Mutations in a minibinder against a DDE Tnp4 domain-containing protein

The target was a DDE Tnp4 domain-containing protein from Cucujiformia.

Target sequence: MGMHESTACRVIARVSRILAGLYKNFVKLPQPEEIVHIQTEFYQIAKFPRVIGAVDGTHMKIQSPGGDDAEVFRNRKGWFSINTQIICDANLNLLDVVARWPGSTHDNTIFNNCVVRRKFEQGNFPNCILLGMSLFF

Starting binder sequence: SRAEEDKLVAQTLLNFLNGNEKFAKEQGLPESPLLIANRENAIRRAREVINAPEGEVAKRFAELMKAMEPFMAEAMAEHGEPMAEFMASFLRSL

Predicted complex (target, then binder):
């Protein structure tokens, strides 16, 4: 790269803010006025009342990160990944994404540490349910 | 300077856009003509920032930001979860 370290830090921060800002336009939890509509869509498709989203996990393939901790990124199938949690509405629109956990991380660890779980615990989504595919492992 | 920093940001976004194209091929993700066109437009705008005279950098940078939005919108619509994963992986690599 050949940049001064403080310049590189500013560039990384700016790029991160730009991409996060664009991401927020398209991946966000429903506002209170949207909840009934989302629940209605789930009910019409699958007859599950009060559901606002379905939680699922997937492994995103990466190159080995190298270094002493590279093996934490190896998943149970033997390749390096990020274990990524997603939440989708009934039309498969993304509501939330957590894509920072190494491939060796169990799905329940990701959910227990995610912002969405905290918002549900705080009462931000009264009478709402998330369906979890991983609830049946 | 701010113009030099803007060019470095544009170069990093160009790497993001080129990396997204490579990622889509690696994952076997089909891409619509609209997505491809939006990515190519954003790439073109990033190169215009990198090559701009200092006095034009801010204007070209604003045009790049406007081009990023349609690309992101179409990529999220077509590739949703894989696109979010690519973004997270890219940010970690910085």

The structures and binding effects described here, however plausible, were computed and not measured.

V9H was predicted to make binding weaker than in the starting design, which served as the first reference. Binder V9, in helix 1, had rested against target V11 and R14, and with histidine there the complex could not be modelled reliably. A larger, more polar ring probably suited this close hydrophobic contact poorly.

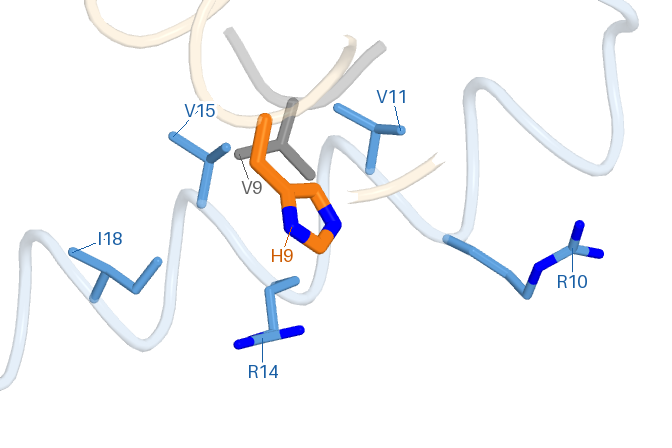
V9H with target R10, V11, R14, V15 and I18, showing the old side chain in gray, the new one in orange and target residues in blue. The close-ups each come from a single predicted structure, whose polar contacts are dashed; the text counts only contacts that most of the models share.

For V9Q, the prediction amounted to a setback. Glutamine replaced the same valine beside target V11 and R14, and again the binder's placement became uncertain. Since a flexible amide and a ring both fared worse, the site appeared to prefer a compact, nonpolar side chain.

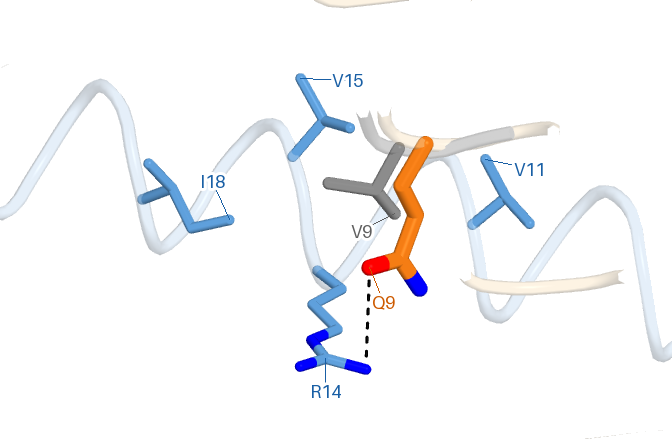
V9Q with target V11, R14, V15 and I18.

The R2Y mutant kept its predicted affinity. Binder R2, at the start of helix 1, had lain near the like charge of target R14, whereas tyrosine made no lasting contact. Any repulsion from the arginine seemed to cost little, and the reference was unchanged.

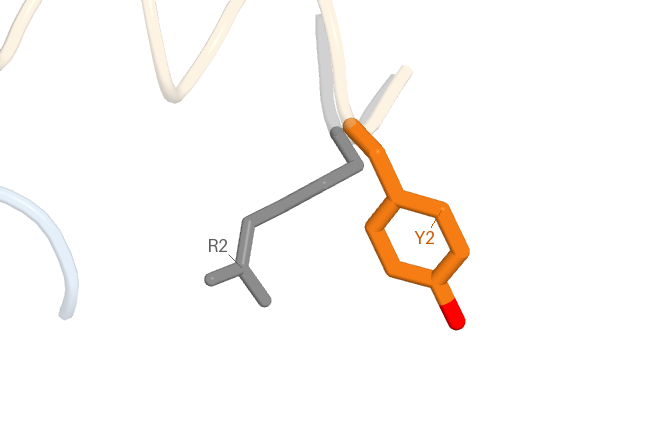
R2Y, with the old binder laid onto the new pose and no target residue near enough to draw.

The F86Q mutant looked like a worse binder than the reference in the prediction. Binder F86, in helix 4, had no consistent contact with the target, yet the mutant yielded no dependable bound arrangement. Direct contacts did not explain the loss, though the ring may have supported the binder's own fold.

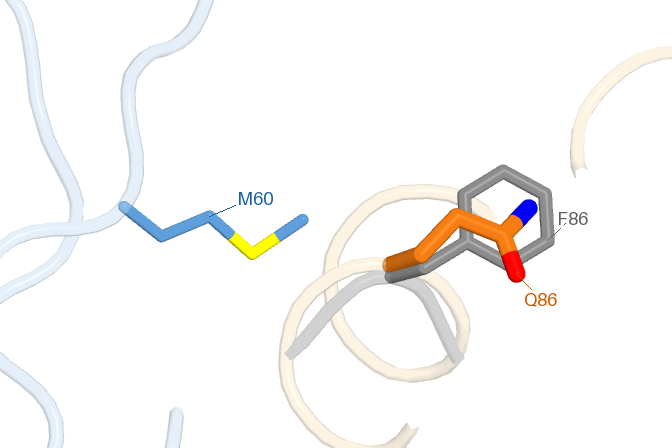
F86Q laid onto the earlier design's pose, with target M60.

A73L made the computed binding weaker. Binder A73, in helix 3, had sat against target F26, and the leucine mutant could not be placed with any certainty. The helix may have approached that ring too closely to accommodate much more than a methyl group.

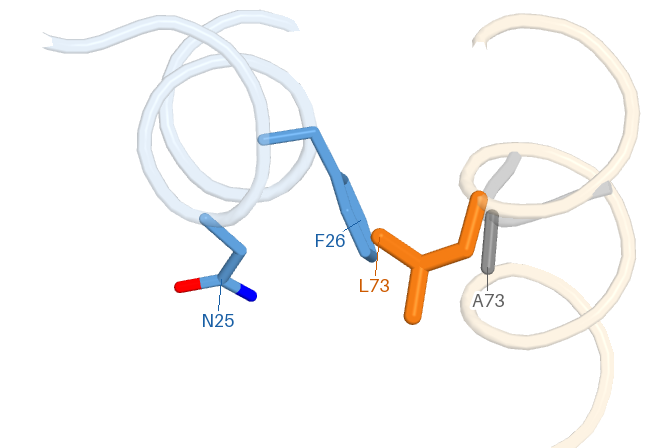
A73L laid onto the earlier design's pose, with target N25 and F26.

The predicted result for E81A was an improvement. Binder E81, in helix 4, had touched target T58 and I86 without forming a salt bridge, and alanine retained only the contact with I86. The gain plausibly came from removing an unpaired charge from a hydrophobic surface, where a carboxylate gives up water for little return. This mutant became the reference.

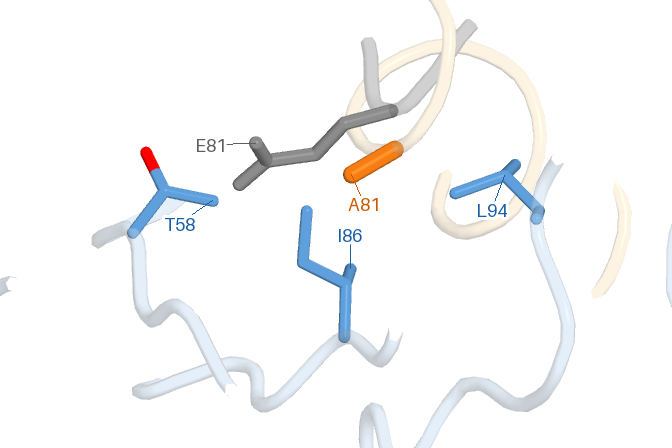
E81A with target T58, I86 and L94.

The E69F mutant retained about the same modelled affinity. Binder E69, in helix 3, had only grazed target L22 and N25, while phenylalanine lay against both and reached target F26. The fuller contact brought no evident benefit in this background, and the mutation was not adopted at this step.

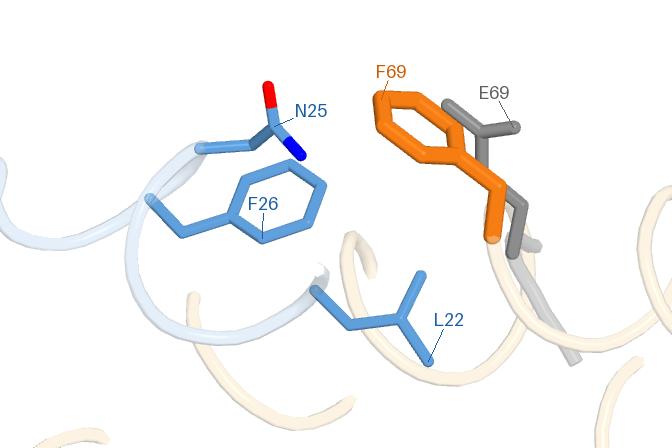
E69F with target L22, N25 and F26.

The E85F mutant was modelled as a better binder than the reference. Binder E85, in helix 4, had lain against target M60 and T84, whereas phenylalanine met M60, I82 and A99. An aromatic ring presumably matched these nonpolar side chains better than a carboxylate did. Elsewhere, binder E69 settled against target L22 and binder R92 against target R100, so the benefit may not have been wholly local. E85F joined E81A in the reference.

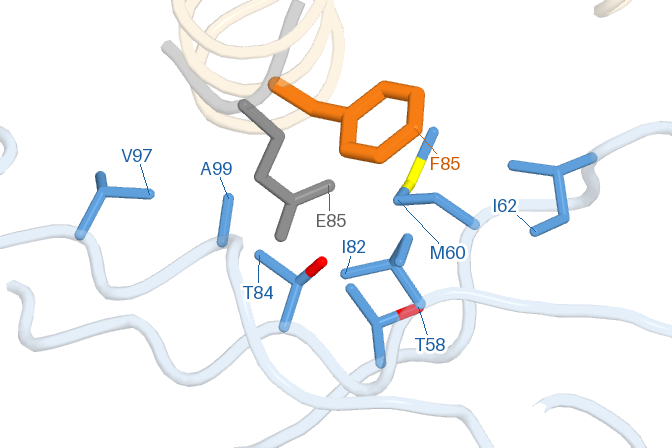
E85F with target T58, M60, I62, I82, T84, V97 and A99.

G55E made no appreciable difference to predicted binding. Neither glycine nor glutamate at this position in binder helix 3 engaged the target, consistent with a site outside the interface. Glycine was kept.

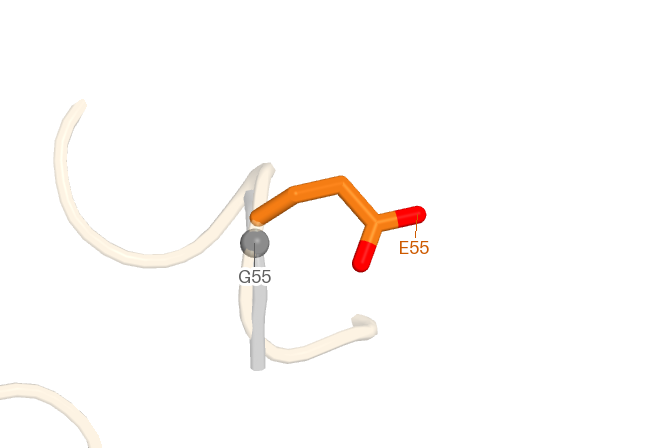
G55E, with no target residue near enough to draw.

For E69F, now made on the E81A/E85F reference, the computed verdict was an improvement. Binder E69 had contacted target L22 alone, and the ring again spanned target L22, N25 and F26. These were the partners it had found when the mutation was neutral, so its contacts did not explain the difference. Binder F85 may have seated the complex in a way that let the second ring contribute. E69F was carried forward.

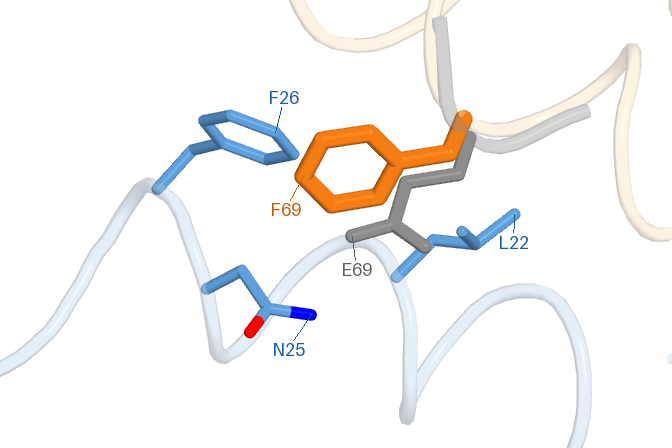
E69F in the E81A/E85F background, with target L22, N25 and F26.

The E5G mutant held on to its predicted affinity. Binder E5, in helix 1, had lain along target R10 and R14 and formed salt bridges with both, while glycine merely brushed R14. The ion pairs apparently gave little net benefit, as is common where water competes for the charges. The reference kept its glutamate.

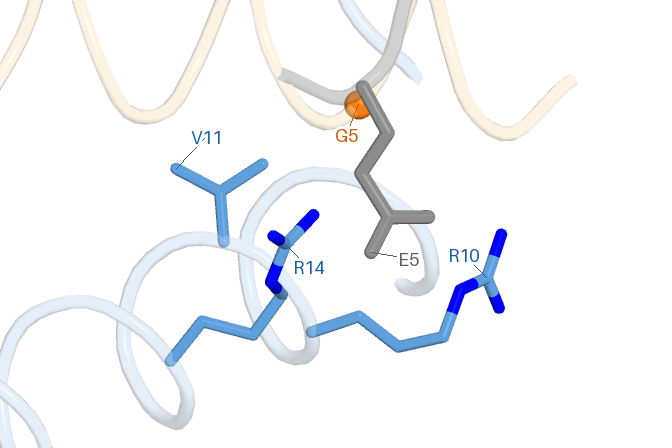
E5G with target R10, V11 and R14.

The A88L mutant looked, by prediction, like a far better binder than the reference. Binder A88, in helix 4, had made no persistent contact, but leucine reached target Y23, V97 and A99. It probably filled a hydrophobic space that alanine had left open, more than offsetting a lost contact between binder F23 and target M60. The reference became E69F/E81A/E85F/A88L.

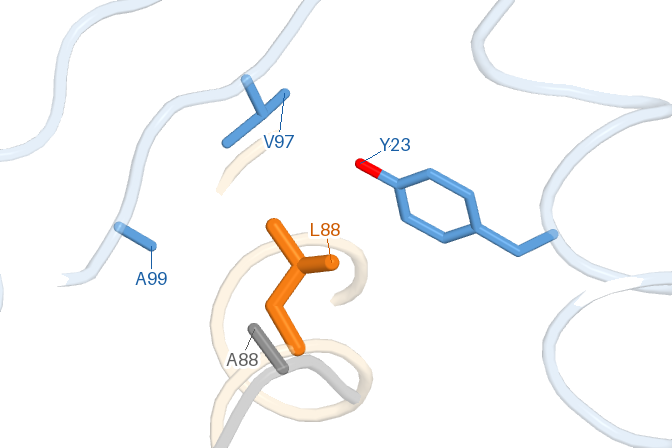
A88L with target Y23, V97 and A99.

L94K left the expected binding about the same. Binder L94, in the loop ending the chain, had leaned on target V15, whereas lysine only skimmed target I12. Binder E5 also lost its close packing with target R10. The chain end seemed to contribute little, and lysine was not adopted.

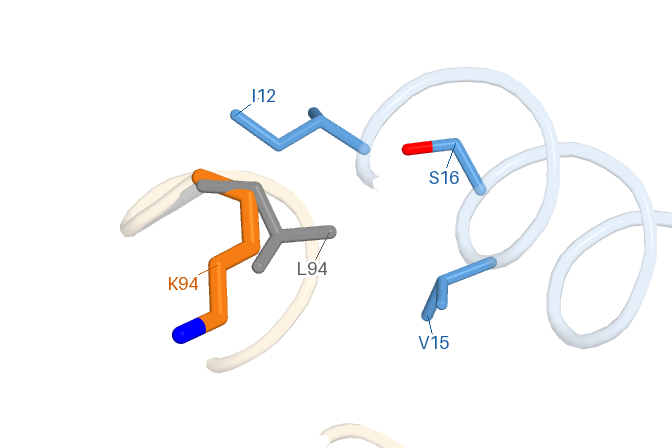
Binder mutation L94K with target I12, V15 and S16.

In sum, L88I was predicted to be a neutral change. Isoleucine met target Y23, V97 and A99 just as leucine had, although binder R92 lost a hydrogen bond to the backbone of target A99. Hydrophobic bulk appeared to matter more here than where the side chain branched. Leucine remained in the reference.

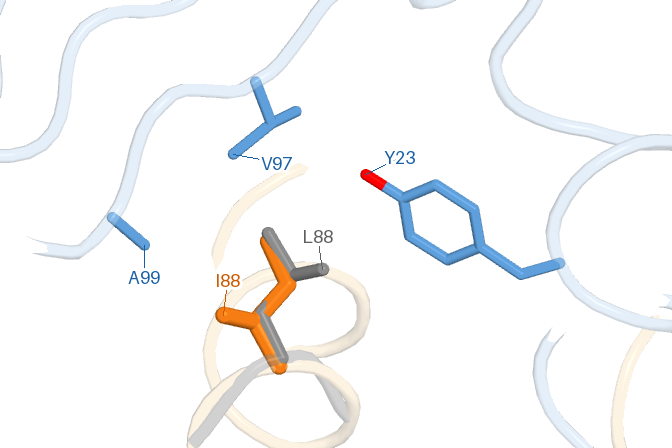
L88I with target Y23, V97 and A99.

The L94V mutant of the binder kept its computed affinity. The terminal side chain traded a contact with target V15 for one with target I12. Together with the lysine result, this suggested a permissive position, and the reference stayed as it was.

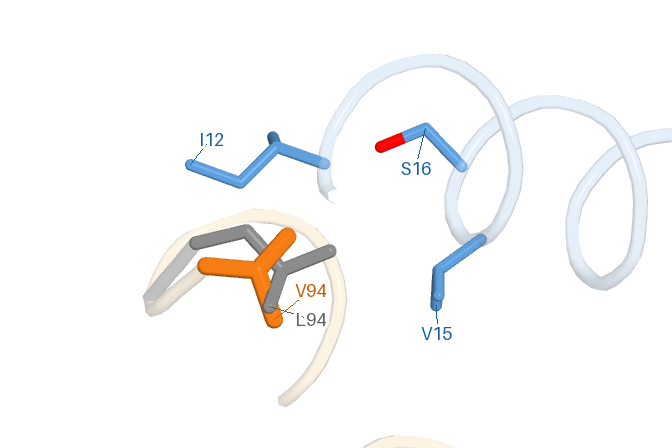
Binder mutation L94V with target I12, V15 and S16.

The L13V mutant looked like neither a better nor a worse binder than the reference in the prediction. Binder L13, in helix 1, had reached target I18 and L19, and the shorter valine maintained neither contact. Those contacts seemed dispensable, perhaps because other binder residues also covered I18 and L19. Leucine was retained.

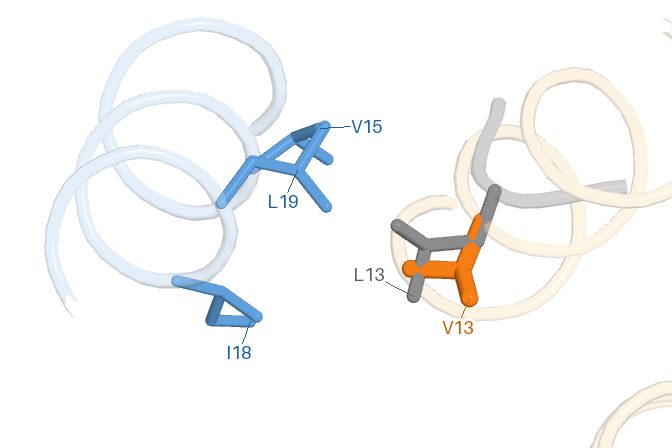
L13V with target V15, I18 and L19.

E5N was predicted to make binding much weaker. The salt bridges from binder E5 to target R10 and R14 gave way to a hydrogen bond with R14. More distant contacts vanished too: binder L13 with target I18, binder M72 with target F26, and binder L88 with target Y23. Because glycine had been tolerated, loss of the charge alone could not account for the result. Asparagine may instead have favored a shifted pose that loosened the hydrophobic interface.

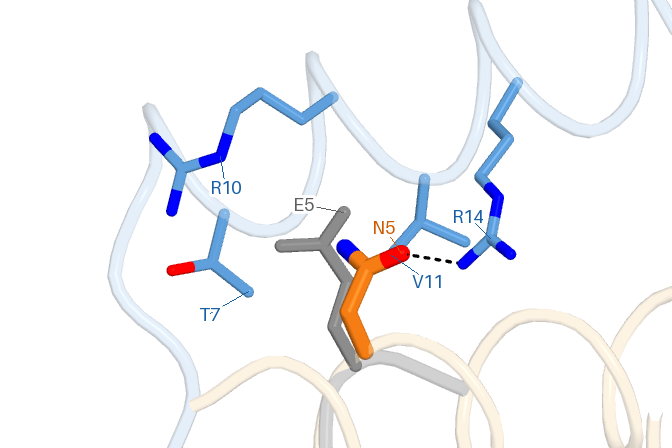
E5N, with the old binder laid onto the new pose, beside target T7, R10, V11 and R14.

The computed outcome for A84L was a large setback. Binder A84, in helix 4, had fitted against target Y23 and V97, and leucine additionally touched target V27 and L94. However, binder M76 and L88 both lost contact with target Y23, and binder F85 with target A99. The added bulk probably propped the surfaces apart. Unlike the alanine at position 88, this one had already been touching the target, and it was kept.

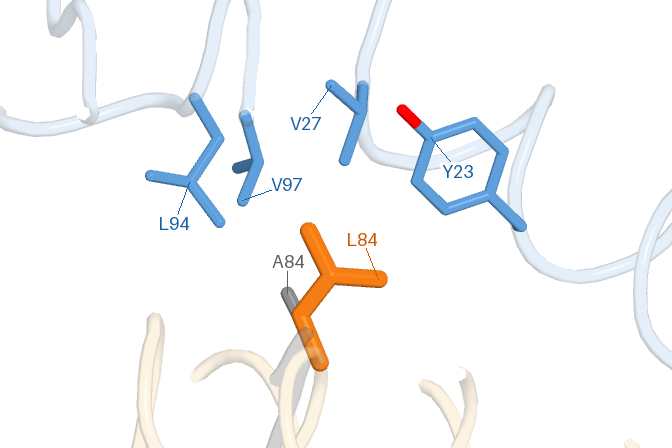
A84L with target Y23, V27, L94 and V97.

The R2D mutant preserved its predicted affinity. Aspartate removed the binder's positive charge near target R14 but formed no stable contact in its place. As with tyrosine, relieving the apparent repulsion seemed to matter little, and the reference was unchanged.

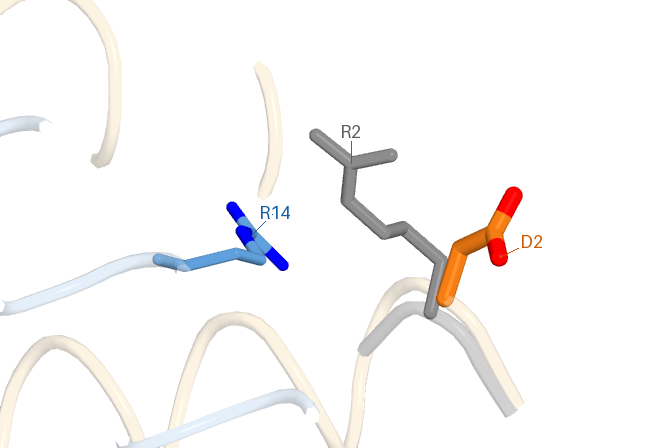
R2D with target R14.

The best design overall was E69F/E81A/E85F/A88L. It was predicted to bind far better than the starting design, and its interface was modelled with confidence.

Final binder sequence: SRAEEDKLVAQTLLNFLNGNEKFAKEQGLPESPLLIANRENAIRRAREVINAPEGEVAKRFAELMKAMFPFMAEAMAEHGAPMAFFMLSFLRSL

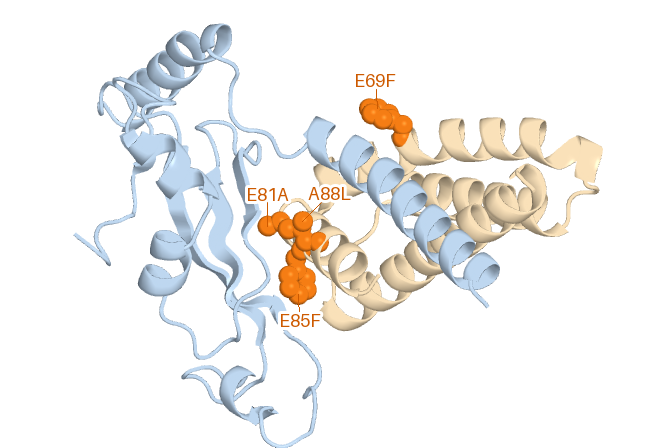
The final complex, with the target in pale blue, the binder in pale orange and the E69F/E81A/E85F/A88L side chains as orange spheres.

The predictions favored a binder with a broad hydrophobic face whose side chains were sized to the available space. Most gains came in helix 4: leucine at 88 against target Y23, V97 and A99, with isoleucine serving about equally; phenylalanine at 85 against target M60, I82 and A99; and alanine in place of glutamate at 81, beside target I86. In helix 3, phenylalanine at 69 suited target L22, N25 and F26, though it helped only once binder F85 was present. Helix 1 did best with a compact, nonpolar valine at 9, against target V11, R14 and V15.

The predictions disfavored enlarging the binder's closely seated alanines at 73 and 84 to leucine, putting larger polar residues at 9, and replacing F86 with glutamine. Binder position 5 accepted glutamate or glycine but not asparagine, and the mutations tried at 2, 13, 55 and 94 made little difference. On the whole, predicted binding responded more to well-fitted nonpolar packing than to the charges placed near target R10 and R14.